# Side-chain changes in a nanobody designed against a STAS-like domain

The target is a STAS-like domain-containing protein from an unclassified *Rhodoferax*, and the binder is a 119-residue nanobody. All structures and binding effects described here come from computation, not from experiment.

Target sequence: MTTQIALHQYAIGRMLCMRCSAVPIRKTIELAFENEREVIVNFTGVEVTQSFVDELLGALILRDGPEIMQRLILKGCSEQTRGIVKFVAADRAEQFLLATH

Starting nanobody: QVQLQESGGGLVQAGGSLRLSCAASGTTVSDYDMGWYRQAPGKQREWVAGIYDNGNTGYADFVKGRFTISRDNAKNTVFLQMNSLKPEDTAVYYCNRQTVLRSYPGGPWGKGTQVTVSS

Numbering is sequential along each chain rather than by an antibody scheme. The site spans strands, helices and loops of the target. In the starting model, the nanobody's CDR1 and CDR2 loops meet a largely charged surface that includes target Lys75, Glu79, Arg82 and Lys86. CDR3 reaches target Glu38 and lies along the helical residues Pro66, Met69, Gln70, Val85 and Ala89. Each round alters the parent sequence, the best nanobody so far, and is judged against it.

## Round 1: Leu101Phe + Tyr104Thr

This pair of CDR3 changes is computed to be unfavorable. Leu101 touches target Pro66, Met69, Ala89 and Ala90, whereas the phenylalanine reaches only Lys86 and Ala90. Tyr104 covers target Pro66, Glu67 and Gln70, but the smaller threonine just grazes Gln70. Binder Asp31 also loses its salt bridge to target Lys75. These losses appear to outweigh new contacts from binder Tyr32 and Asn54.

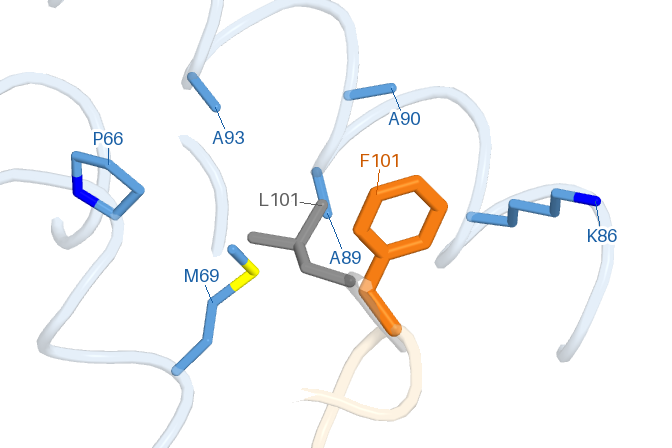
Leu101Phe near target Pro66, Met69, Lys86 and Ala90, with the old side chain gray, the new one orange and target residues blue. These views use one predicted model apiece and draw its polar contacts as dashes; the description keeps to bonds found in a majority of the models.

## Round 2: Asp53Ser

Asp53Ser is predicted to weaken binding. The CDR2 aspartate forms a salt bridge with target Arg82 and a hydrogen bond to the Gly76 backbone. Serine, shorter and uncharged, keeps neither and only brushes Arg82, which suggests that the site favors a carboxylate here.

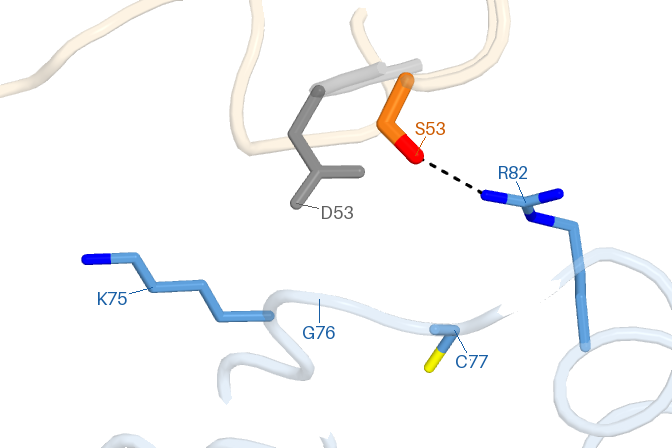
Asp53Ser beside target Gly76 and Arg82.

## Round 3: Thr99Ser + Ser103Asn + Gly106Leu

Together these CDR3 changes are predicted to be beneficial, and they enter the parent sequence. Gly106 hardly meets target Gln70, while leucine lays a nonpolar side chain against both Gln70 and Ile73. Ser99 keeps the threonine's contact with target Met69 but gives up Gln70, and position 103 has no consistent partner before or after. Binder Val100 gains target Met69 and Ala89. The added packing is a plausible cause, although no single change can be credited.

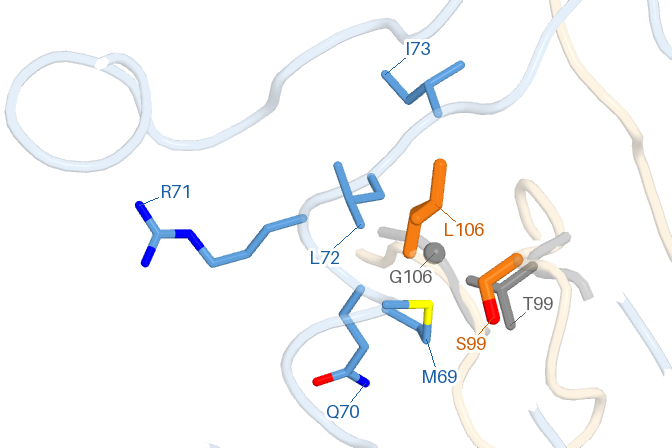
Gly106Leu and Thr99Ser against target Met69, Gln70 and Ile73.

## Round 4: Tyr104Asn

The change to asparagine is computed to be strongly unfavorable, and no reliable bound arrangement emerges. A small amide probably cannot replace the broad ring that rests on target Pro66, Glu67 and Gln70 in this parent sequence.

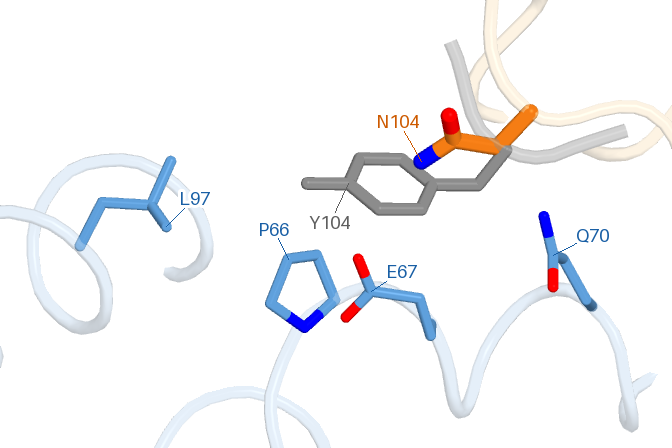
Tyr104Asn near target Pro66, Glu67 and Gln70.

## Round 5: Tyr104Thr

On its own, Tyr104Thr is predicted to weaken binding markedly. Threonine holds none of the tyrosine's contacts. Binder Tyr52 and Asn54 also lose their hydrogen bonds to target Lys86 and Glu79, and new contacts elsewhere do not appear to compensate. With leucine at 101, the loop seems to depend on the ring at 104.

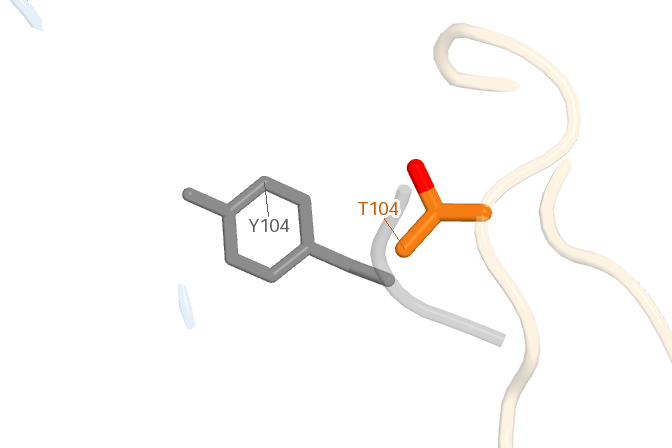
Tyr104Thr with the old binder superposed on the new pose, where no target residue lies near enough to be drawn.

## Round 6: Arg97Lys + Tyr104Ile + Leu106Val

This combination is predicted to be highly deleterious, leaving the binder's placement uncertain. It alters the salt bridge from Arg97 to target Glu38, removes the ring at 104 and shortens the side chain touching target Gln70 and Ile73. Charge at 97 and nonpolar character at 106 are conserved, but the three effects cannot be separated.

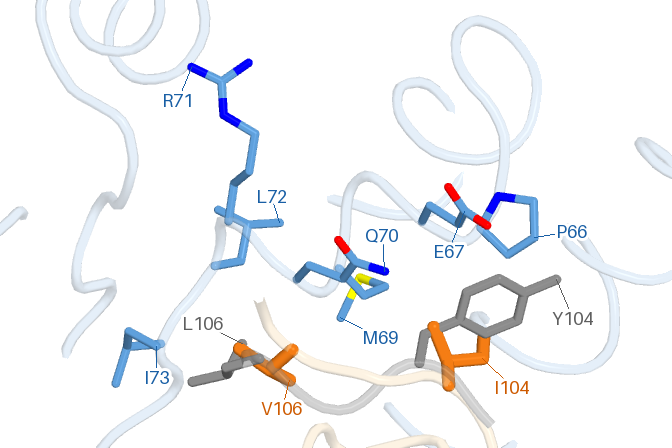
Leu106Val and Tyr104Ile near target Pro66, Glu67, Gln70 and Ile73.

## Round 7: Gln98Glu + Leu101Phe

The computed effect of these two changes is strongly unfavorable. Neither residue at 98 engages the target consistently. Phe101 retains only target Ala89 from the leucine's contacts, and the hydrogen bond from binder Tyr52 to target Lys86 disappears. As in round 1, the larger ring finds little to rest against in this pose.

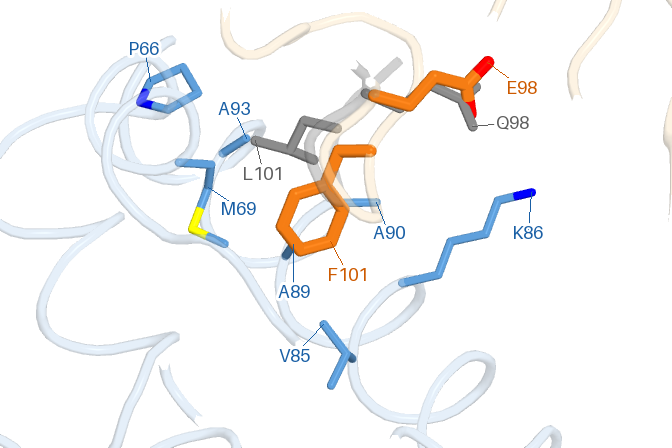
Leu101Phe and Gln98Glu, with target Pro66, Met69, Ala89 and Ala90.

## Round 8: Tyr52Ser + Asn56Arg + Pro105Asn

These changes are predicted to weaken binding greatly, and the complex cannot be modelled with confidence. In the parent sequence, Tyr52 lies against target Arg82 and hydrogen-bonds to Lys86, Asn56 hydrogen-bonds to Glu79, and the Pro105 backbone bonds to Gln70. Arginine might complement Glu79, but it also brings positive charge near Arg82. Which change matters most is unresolved.

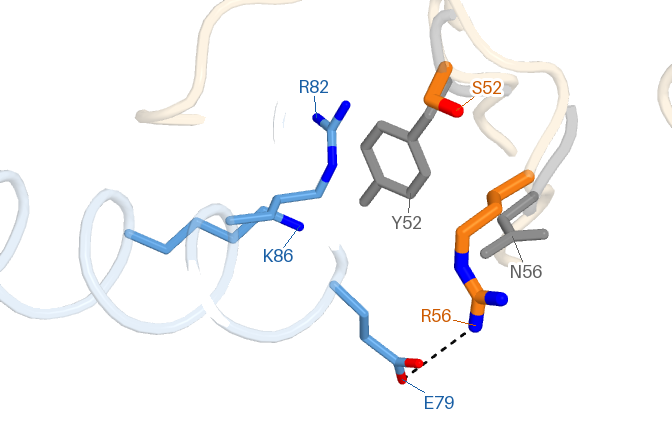
Tyr52Ser and Asn56Arg facing target Glu79, Arg82 and Lys86.

## Round 9: Leu101Phe + Tyr104Thr

Applied to the current parent sequence, the pair from round 1 is computed to be favorable and is carried forward. The pose shifts, and Phe101 settles among target Leu57, Met69, Leu72, Leu74, Val85 and Ala89, a hydrophobic pocket well suited to an aromatic ring. Thr104 only skims target Gln70. Binder Val100 trades target Met69 for Leu74, Arg82 and a backbone hydrogen bond to Lys86, while Tyr52 loses its bond to Lys86.

One interpretation is that removing the tyrosine frees the loop to seat the phenylalanine more deeply. Since round 1 lacks Ser99, Asn103 and Leu106, the predicted benefit appears to depend on one or more of them.

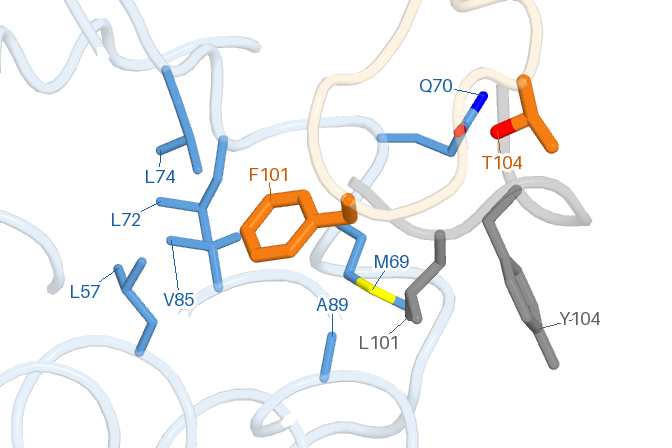
Leu101Phe and Tyr104Thr with target Leu57, Met69, Gln70, Leu72, Leu74, Val85 and Ala89.

## Round 10: Gln98Glu

Gln98Glu is predicted to strengthen binding and joins the parent sequence. Neither side chain makes a lasting contact with the target, so the contacts do not explain the gain.

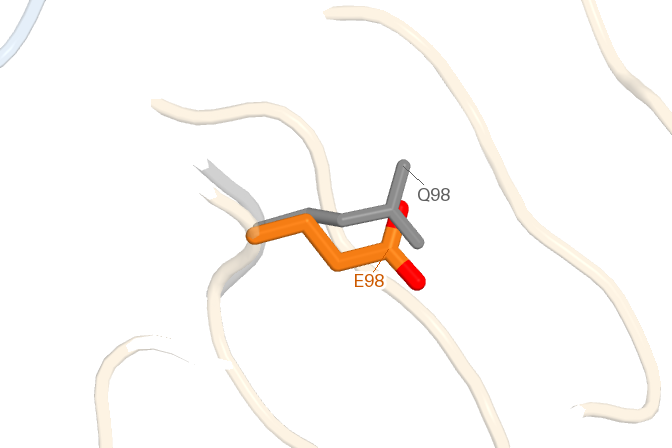
Gln98Glu, with no target residue within drawing range.

## Round 11: Arg97Ile + Val100Tyr + Leu106Phe

A strongly deleterious effect is predicted for this set, with no dependable model of the complex. Isoleucine cannot form the salt bridge to target Glu38. Aromatic rings also replace Val100, which sits against target Leu74 and Arg82, and Leu106, which sits against Gln70. Lost charge pairing and crowding could both contribute.

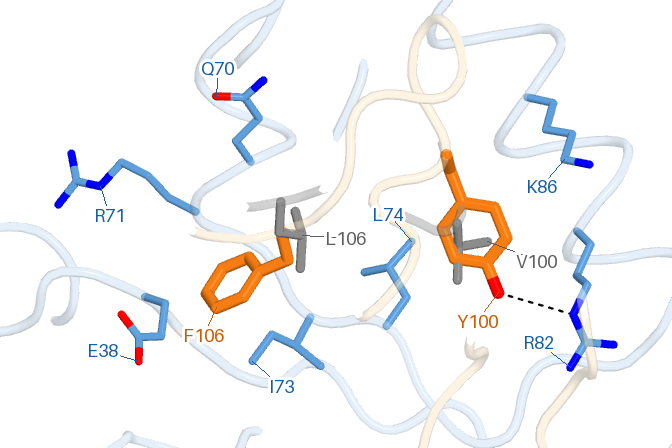
Val100Tyr and Leu106Phe near target Gln70, Leu74, Arg82 and Lys86.

## Round 12: Val29Ile + Tyr52Gln

This pair is computed to be favorable, and both changes are retained. In the shifted pose, Tyr52 only leans on target Arg82. Glutamine preserves that contact and adds a hydrogen bond to target Glu79, so its flexible amide seems to suit this polar surface. Position 29 in CDR1 has no stable target contact either way, though an indirect contribution remains possible.

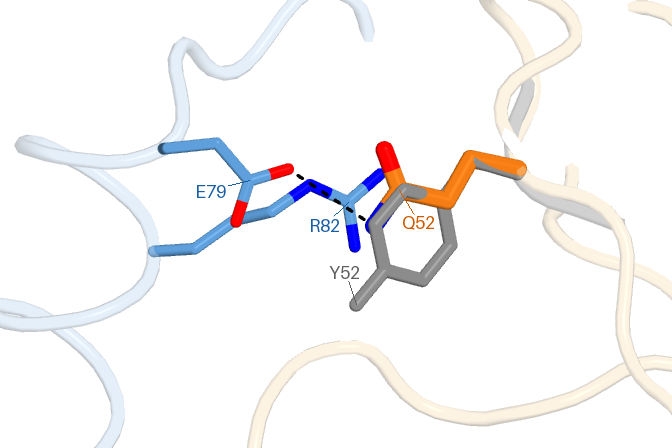
Tyr52Gln next to target Glu79 and Arg82.

## Round 13: Val100Tyr + Leu106Thr

Binding is predicted to weaken sharply with these changes. Tyr100 keeps target Leu74 and Arg82 and adds Cys77 and Val85, but lacks the valine's backbone hydrogen bond to Lys86. Thr106 makes only a glancing contact with target Gln70. Binder Gln52 loses its bond to target Glu79, and Phe101 loses a contact it has in the parent sequence with target Ile61. The bulky tyrosine may gain its contacts by disturbing its neighbors.

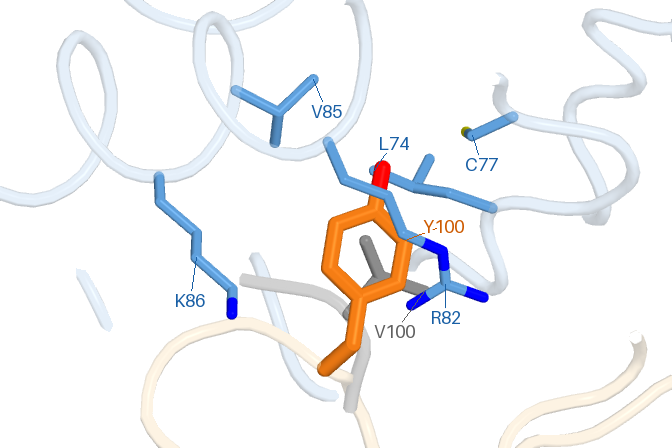
Val100Tyr among target Leu74, Cys77, Arg82, Val85 and Lys86.

## Round 14: Asp53His + Arg97Thr

This double change is computed to be very unfavorable and yields no trustworthy pose. It removes the charges that pair with target Arg82 and Glu38. The outcome is consistent with round 2, although the cost of each change is unknown.

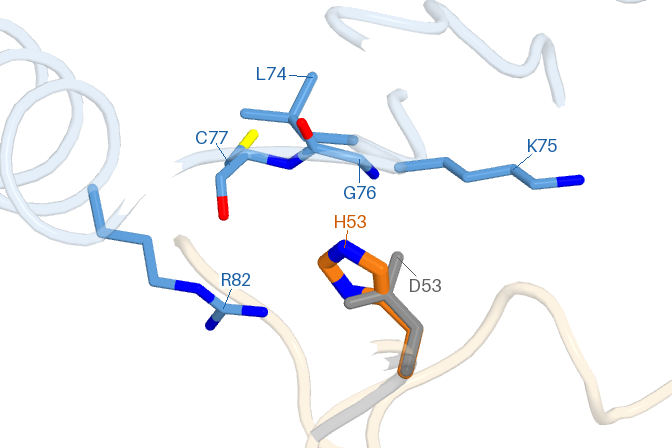
Asp53His near target Gly76 and Arg82, with the variant superposed on the earlier design's pose.

## Round 15: Tyr32Arg + Ser99Gly

The pair is predicted to be severely deleterious, and the binding mode becomes uncertain. Tyr32 hydrogen-bonds to target Glu38 while its ring contacts Ile73, a dual role that arginine may fill poorly. Ser99 has only marginal contact with target Met69 and Gln70, but glycine could loosen CDR3.

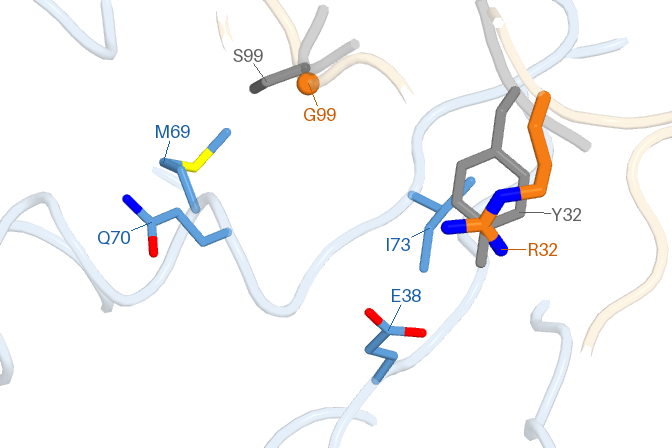
Tyr32Arg and Ser99Gly near target Glu38, Met69, Gln70 and Ile73.

## Round 16: Leu106Gly

Restoring the starting glycine is predicted to weaken binding substantially, with no well-defined pose. The change removes the side chain resting on target Gln70 and adds backbone flexibility. The starting design accommodates glycine, so the remodelled loop seems to have come to rely on leucine.

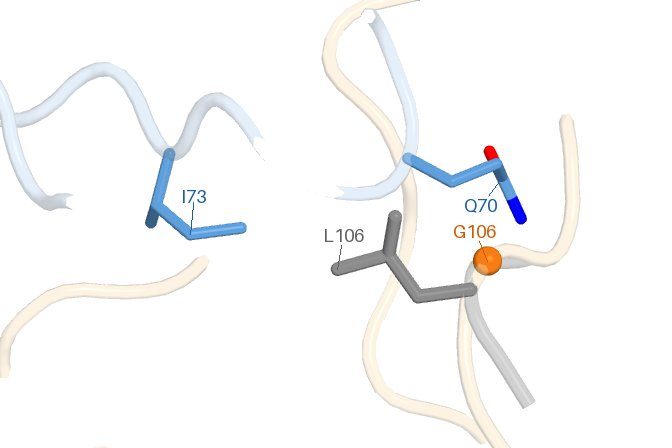
Leu106Gly by target Gln70 and Ile73, with the variant overlaid on the earlier design's pose.

## Round 17: Val100Leu + Phe101Leu

These hydrophobic exchanges are computed to be unfavorable. Leu101 occupies much of the pocket but falls short of target Leu57 and Ile61. Leu100 touches target Leu74, Arg82 and Lys86 without the backbone hydrogen bond, and binder Asn103 loses its own bond to Lys86. New contacts from binder Gln52 and Arg102 apparently do not offset these losses.

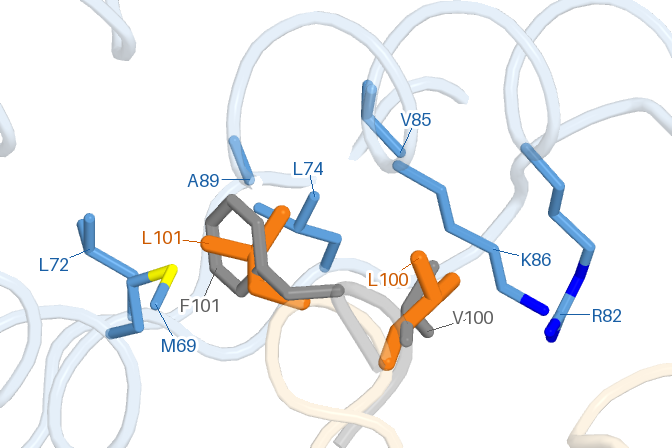
Phe101Leu and Val100Leu against target Met69, Leu72, Leu74, Arg82 and Lys86.

## Round 18: Asp31Gln

Asp31Gln is predicted to be deleterious. The CDR1 aspartate touches target Ile40 and forms a salt bridge with Lys75. Neutral glutamine keeps only Ile40, pointing to the lost charge pair as the cause.

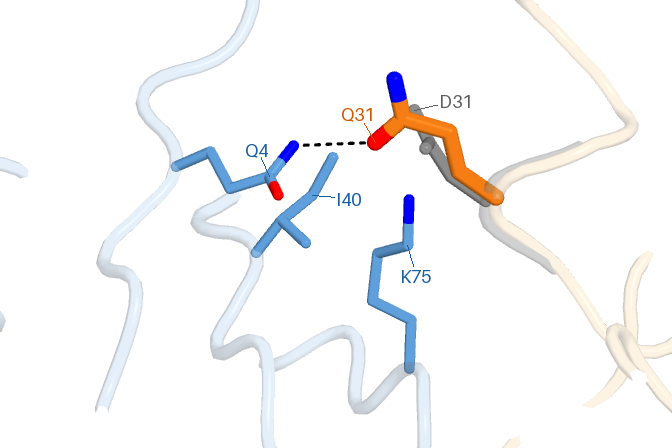
Asp31Gln beside target Ile40 and Lys75.

## The resulting design

The best design is the parent sequence from round 12, carrying Val29Ile + Tyr52Gln + Gln98Glu + Thr99Ser + Leu101Phe + Ser103Asn + Tyr104Thr + Gly106Leu. It is predicted to bind far more strongly than the starting nanobody, and its interface is modelled with confidence.

Final nanobody: QVQLQESGGGLVQAGGSLRLSCAASGTTISDYDMGWYRQAPGKQREWVAGIQDNGNTGYADFVKGRFTISRDNAKNTVFLQMNSLKPEDTAVYYCNRESVFRNTPLGPWGKGTQVTVSS

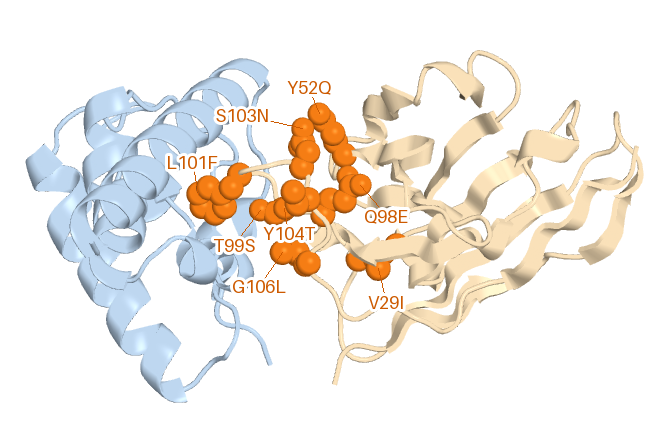
The whole final complex, with the target pale blue, the binder pale orange and side chains that differ from the start as orange spheres.

## What the predictions favor against this target

The predictions favor a hydrophobic anchor surrounded by complementary charges. Binder Phe101 fills the pocket of target Leu57, Ile61, Met69, Leu72, Leu74, Val85 and Ala89, but only with a suitable CDR3, here including Ser99, Asn103, Thr104 and Leu106. Compact Val100 lies against target Leu74 and bonds to Lys86 through its backbone, while Leu106 supplies nonpolar bulk at target Gln70. Glu98 is favored for reasons the contacts leave open.

Around this anchor, the favored binder presents carboxylates at 31 for target Lys75 and at 33 and 53 for target Arg82, although 33 is never varied. An amide at 52 reaches target Glu79, and binder Arg97 and Tyr32 engage target Glu38.

The predictions argue against neutralizing Asp31 or Asp53 and against stripping the side chain from 106. Replacing Arg97 or enlarging Val100 is also disfavored, though only ever tried alongside other changes. Positions 101 and 104 are best treated as coupled, since removing the ring at 104 is computed to be favorable only when Phe101 reaches the pocket.